# Designing a minibinder for GldH

The target is the gliding motility lipoprotein GldH from Bacteroidota.

Target sequence: MKFYALIFISFLMLAGCMPSPYYQKSYTIPQNAWQFSYQPTFKIDVTDTTSLYDMYFIIRHTDAYQFSNIWMNIYMKQPGDTSFSKMPIEVTLAASTGQWMGRGMGEIWEQRIPLTEPGDRSILRKKGTYEIKLQQNMRVNPLSEVLQVGLRVERGADRNVARN

Starting binder: GRFPVFDSEEQLEEFLRLFLELTAQGKSMEEVVAASPLSEEQKREVMRRSVAVQMYLKLRAQQ

Backbone model:
Amino acid sequence: MKFYALIFISFLMLAGCMPSPYYQKSYTIPQNAWQFSYQPTFKIDVTDTTSLYDMYFIIRHTDAYQFSNIWMNIYMKQPGDTSFSKMPIEVTLAASTGQWMGRGMGEIWEQRIPLTEPGDRSILRKKGTYEIKLQQNMRVNPLSEVLQVGLRVERGADRNVARN
Amino acid sequence: GRFPVFDSEEQLEEFLRLFLELTAQGKSMEEVVAASPLSEEQKREVMRRSVAVQMYLKLRAQQ
């Protein structure tokens, strides 16, 4: 009985595993209050340009977050660039009903928000290091009730296979 | 690559111009979509994919 229970538990743990990301990093927001000046930085090395990549914004926030959205500036320096580009982006966090999107765990919500569509060839096309910074761009400072922000990159289909 | 919600390159370019104009005024993606000449089905798809559309359009505008 104990032997079969151990095997069963191990099997269940394997069934819950997610694919390993190509890149994933998250930052804890100091004091759960995101300052304009706190700009988490991500350095993503692309060594294989034969694959497509999927990029996600990850955010953890509380039930008490006061807005249905979050405006951010995404700063990006691509391989070979001498300066950052600035991309203001609006992220919706609640449905029109007021319900939080993503997954709730008690009073904490985690959202994984695609920044790209599958097959999008406009992102991570060059070999080299991409430097990305995230800055909250709401009209309040600090932005309360934000616990963590992050980026995740998954290797998608081979560019040739994705066409099939 | 091309973002499939748009019917043509011309439609994409028209939406891009509207997007850049209205977001410069502080308008939300919902407001941009509401002002667009897209079909109701396309409007729903753009909103469902809103962040990815914004990223695509911003990256395209930097070329």

All structures and binding outcomes here come from computation rather than measurement.

## Helix 3 and the flanking loops

Relative to the starting binder, our first working design, would F3->K and V51->L be expected to raise or lower binding?

Prediction: Neither, most likely, so we keep the start. In helix 3, L51 retains valine's contacts with target V91, I113 and L115 and also reaches F57 and I89. The loop residue K3 loses phenylalanine's contact with target E117. The two effects may cancel, or both may be small.

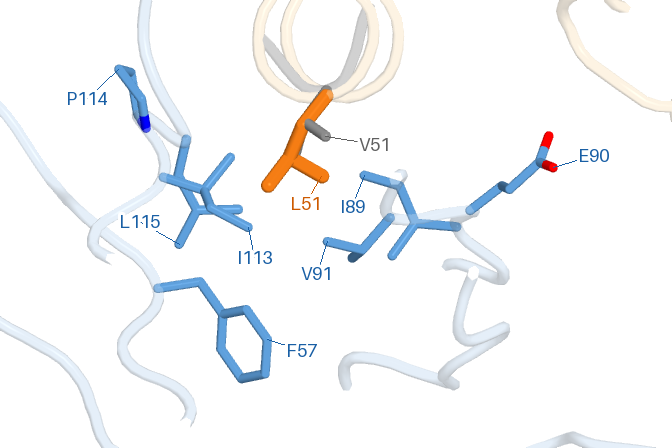
V51->L near target V91, I113 and L115, with the old side chain gray, the new one orange and target residues blue. Only one of the repeated predictions is pictured each time, with dashes for its possible hydrogen bonds; some don't hold up in repeat predictions, and the text doesn't count them.

Consider S28->W, M55->W and Y56->K. Do they raise, lower or preserve binding?

Prediction: They lower it sharply, and we discard them. The loop residue S28 only grazes the target, while in helix 3, M55 rests on target I89 and L115, and Y56 on S122. The variant has no reliable pose. Tryptophan may be too bulky at 55, but any of the three could be responsible.

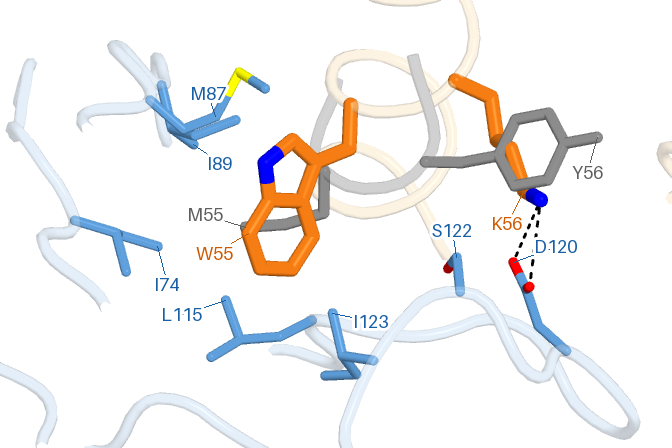
M55->W and Y56->K near target I89, L115 and S122.

Suppose someone claims that S28->N and Y56->N would impair recognition. True?

Prediction: True, so the working design stands. N56 exchanges packing on target S122 for a hydrogen bond to D120, while N28 remains marginal. Binder M29 also loses its backbone hydrogen bond to target E90. An exposed hydrogen bond competes with water and may not repay these losses.

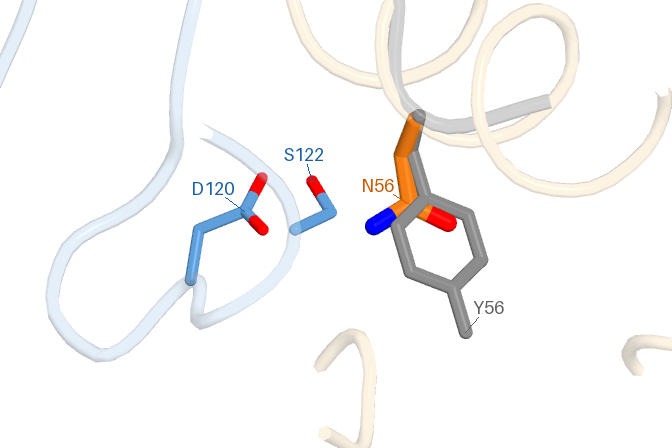
Y56->N beside target D120 and S122.

Is the binder worse after R44->E and A52->P in helix 3?

Prediction: No, it binds better, and this becomes the working design. Neither residue at 44 holds a steady contact, and P52 lies against target T116 and E117 just as alanine does. The contacts leave the gain unexplained. Proline's rigid ring may suit this spot, or the charge reversal may help.

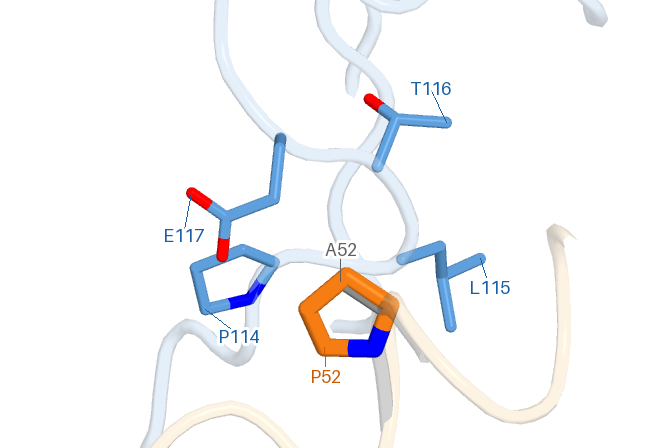
A52->P against target T116 and E117.

After F3->Y, L59->Y and Q62->R, does the binder hold the target more or less avidly?

Prediction: Less avidly, it seems, and we drop all three. Near the end of helix 3, R62 keeps a hydrogen bond to target S85 and adds a salt bridge with D81. Y59 bonds to the backbone of target S122 but gives up leucine's packing on M87, and Y3 leaves target E117. The new polar contacts apparently fail to replace the lost packing.

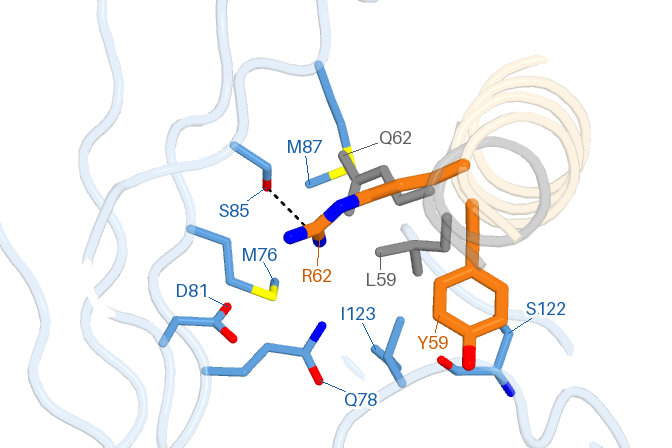
L59->Y and Q62->R near target D81, S85, M87 and S122.

## The middle of helix 3 and the edge of helix 2

Would R49->Y and M55->L be expected to raise or lower binding?

Prediction: Raise it, most likely, and we carry both forward. R49 forms a salt bridge with target E117, whereas Y49 spreads across P114, E117 and P118. Proline rings make good partners for an aromatic face. L55 keeps target I89 but loses L115, and as the pose shifts, binder K58 gains a hydrogen bond to the backbone of target P88. This comparison alone cannot divide the credit.

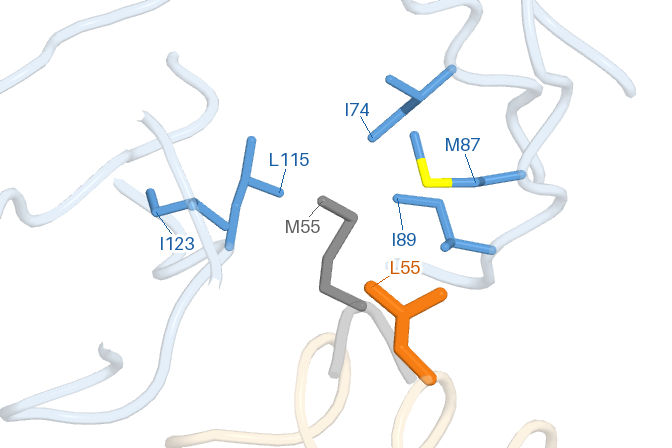
M55->L among target M87, I89 and L115.

Consider E30->A in helix 2. Does it raise, lower or preserve binding?

Prediction: It raises it, and A30 joins the working design. Glutamate leans on target S96, while alanine makes no steady contact. Holding a charge there without a partner may cost more than the contact returns, or alanine may steady the helix.

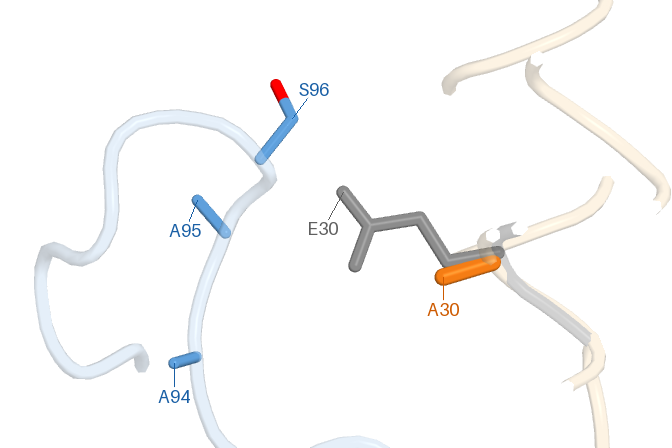
E30->A near target A94, A95 and S96.

Would it be true to say that R48->N and L55->Y impair recognition?

Prediction: Yes, recognition suffers, so neither is kept. Position 48 just brushes target P114 before and after. Y55 rests on target M87 instead of leucine's partner, I89, which suggests that the ring fits leucine's space poorly. Asparagine, a weak helix former, could also contribute.

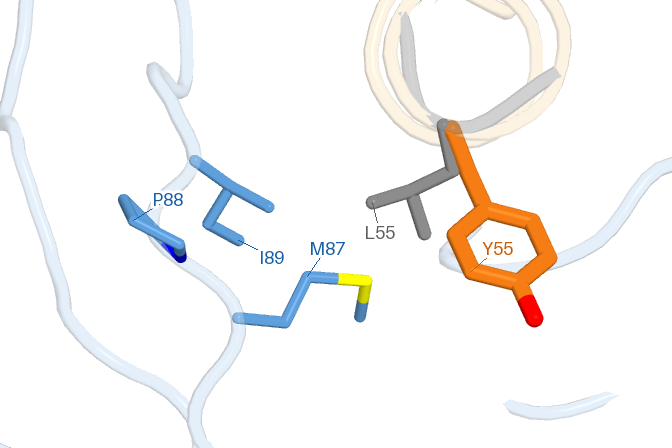
L55->Y beside target M87, P88 and I89.

Is the binder worse after Y49->R alone?

Prediction: Yes, much worse, and Y49 stays. Arginine restores the salt bridge with target E117 but abandons P114 and P118, and the pose shifts. This single change isolates position 49, where covering the prolines appears to be worth far more than pairing charges.

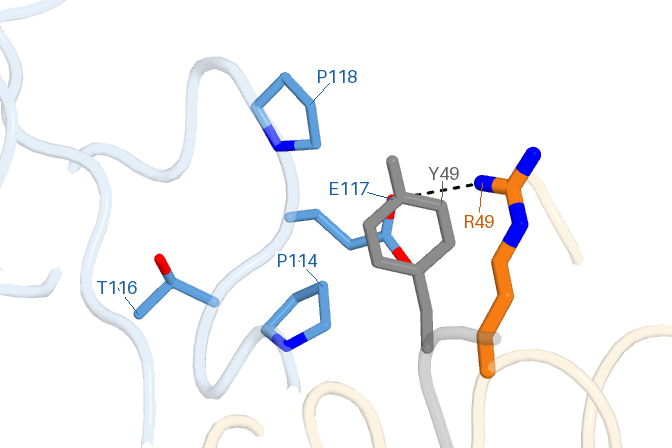
Y49->R by target P114, E117 and P118.

## The binder's face toward target loop 114–118

After F3->Y and R48->G, does the binder hold on more or less avidly?

Prediction: Far less avidly, it seems, so we reject the pair. Y3 keeps phenylalanine's contact with target E117, G48 loses only a glancing touch on P114, and the pose moves. So little lost contact hardly explains the drop. Flexible glycine may loosen helix 3, although F3->Y now appears in two weaker designs.

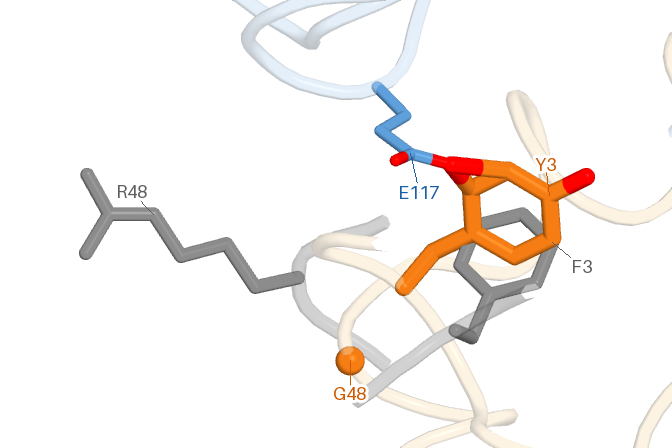
F3->Y and R48->G, with target E117.

Would F3->G and Y49->E be expected to raise or lower binding?

Prediction: Lower it greatly, and the working design is unchanged. G3 loses its contact with target E117. E49 gives up the ring's packing on target P114, E117 and P118 and places a negative charge beside E117. In the shifted pose, binder L55 also leaves target I89. Lost aromatic cover and repulsion are plausible causes, though G3 may share the blame.

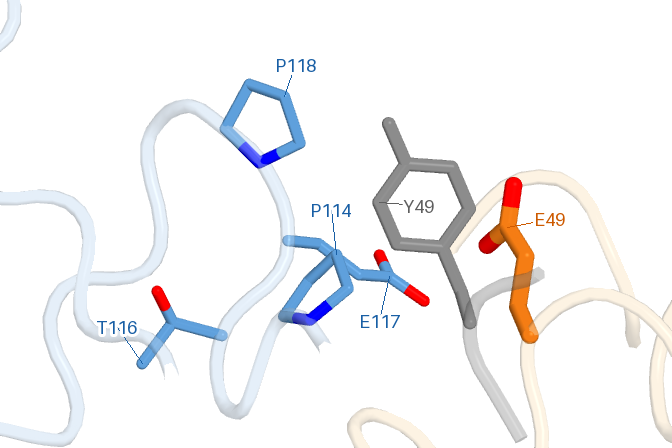
Y49->E by target P114, E117 and P118.

## Helix 3 along the target's strands

Consider V51->I, P52->M and Q54->K. Do they raise, lower or preserve binding?

Prediction: They lower it sharply, and none is kept. In the working design, V51 sits on target I89 and L115, P52 on L115 and T116, and Q54 bonds to the backbone of E90. No dependable pose emerges for the variant. Larger side chains may crowd this closely fitted stretch, and lysine cannot fully mimic glutamine's amide.

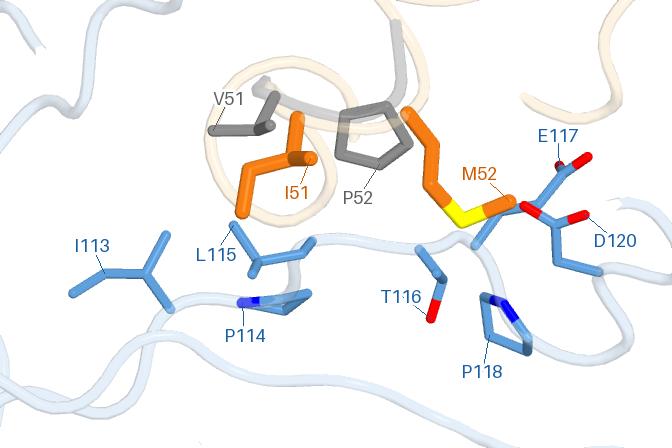
V51->I and P52->M, laid onto the working design's pose, near target I113, L115 and T116.

Suppose the claim is that R2->Y, S50->Y and V51->W would impair recognition. True?

Prediction: True, and severely, so we set them aside. R2 and S50 only skim target E117 and E90, respectively, while V51 nestles against I89 and L115. With no trustworthy pose, the cause is uncertain. Tryptophan may overfill a site that accepts valine or leucine.

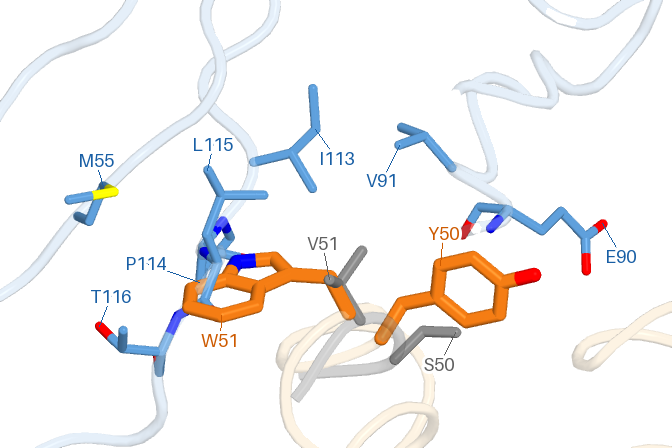
V51->W and S50->Y, overlaid on the working design's pose, near target E90, V91, I113 and L115.

Is the binder worse after Q54->H and L55->V?

Prediction: Yes, far worse, and both are dropped. The original residues supply a hydrogen bond to the backbone of target E90 and packing on I89, and the variant cannot be placed with confidence. Histidine may miss glutamine's bonding geometry, while valine is shorter than leucine and less comfortable in a helix.

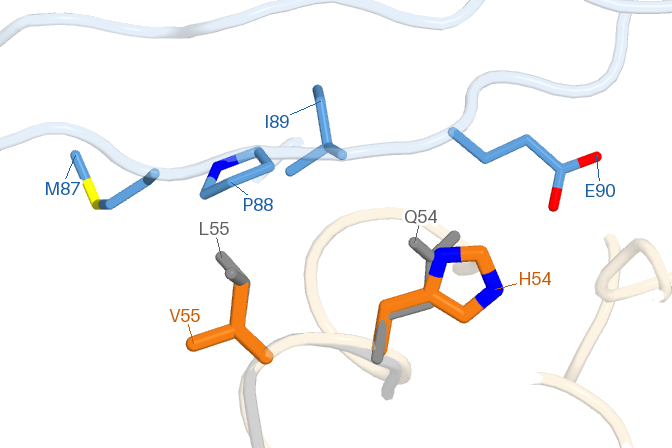
L55->V and Q54->H, placed on the working design's pose, near target I89 and E90.

After R48->E and L55->I, does the binder hold on more or less avidly?

Prediction: Apparently neither, so we keep the working design. I55 preserves the contact with target I89 and adds M87, while E48, like arginine, only grazes P114. Position 55 seems to accept another aliphatic side chain of leucine's size, and 48 seems not to need a positive charge.

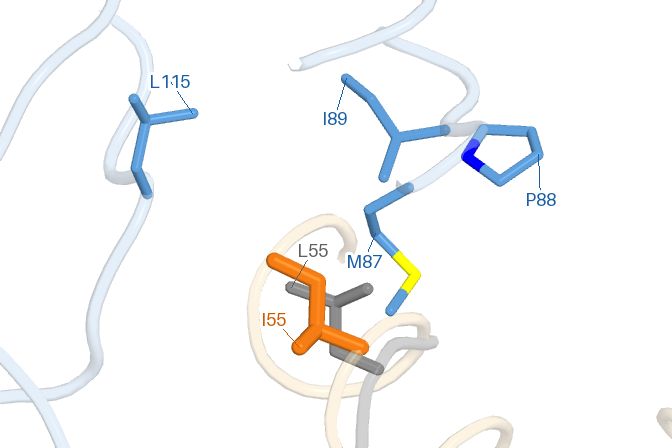
L55->I against target M87 and I89.

Would R2->Y, Y49->W and K58->R be expected to raise or lower binding?

Prediction: Raise it, most likely, and we adopt all three. W49 covers target P114, E117 and P118 as tyrosine does, with a broader ring. R58 keeps lysine's hydrogen bond to the backbone of target P88 and adds packing on M87 and P88. Y2 has no steady contact, where arginine brushes target E117. Extra surface at 49 and 58 is a plausible explanation, but no change is isolated.

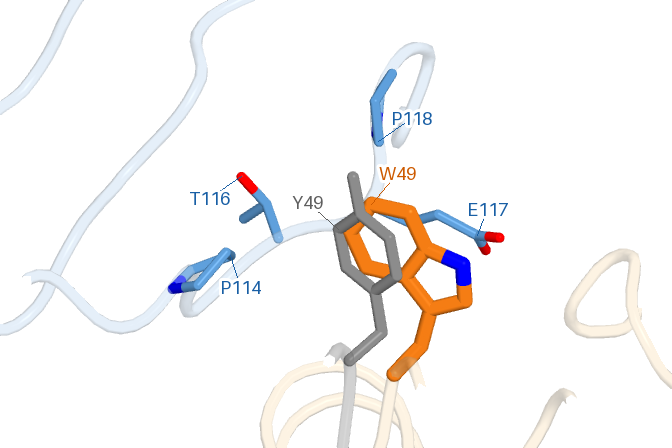
Y49->W over target P114, E117 and P118.

## The whole interface

That design is the best overall, with a confidently modelled interface and far better predicted binding than the start. It carries R2->Y, E30->A, R44->E, R49->W, A52->P, M55->L and K58->R.

Final binder: GYFPVFDSEEQLEEFLRLFLELTAQGKSMAEVVAASPLSEEQKEEVMRWSVPVQLYLRLRAQQ

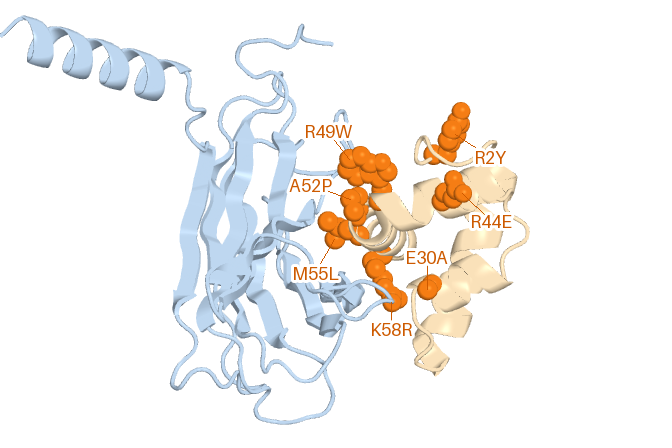
The final complex, with the target pale blue, the binder pale orange and side chains that differ from the start as orange spheres.

What does GldH want from a binder? The predictions favor a helix laid along target residues 85–91 and 113–118. The clearest preference is for an aromatic side chain at binder 49, tyrosine or tryptophan, covering target P114 and P118. Nearby, they favor compact proline at 52, valine or leucine at 51 against target V91, I113 and L115, and leucine or isoleucine at 55 by M87 and I89.

The better-predicted designs also keep Q54 and a long basic residue at 58 bonded to the target's backbone, with Y56 on target S122 and L59 on M87. At binder 30, alanine is favored over glutamate.

The predictions argue against arginine or glutamate at 49 and against trading packing for exposed polar contacts. Bulky rings at 51 or 55, valine at 55, glycine at 48 and replacements for Q54 also look risky, though each is seen only alongside other changes.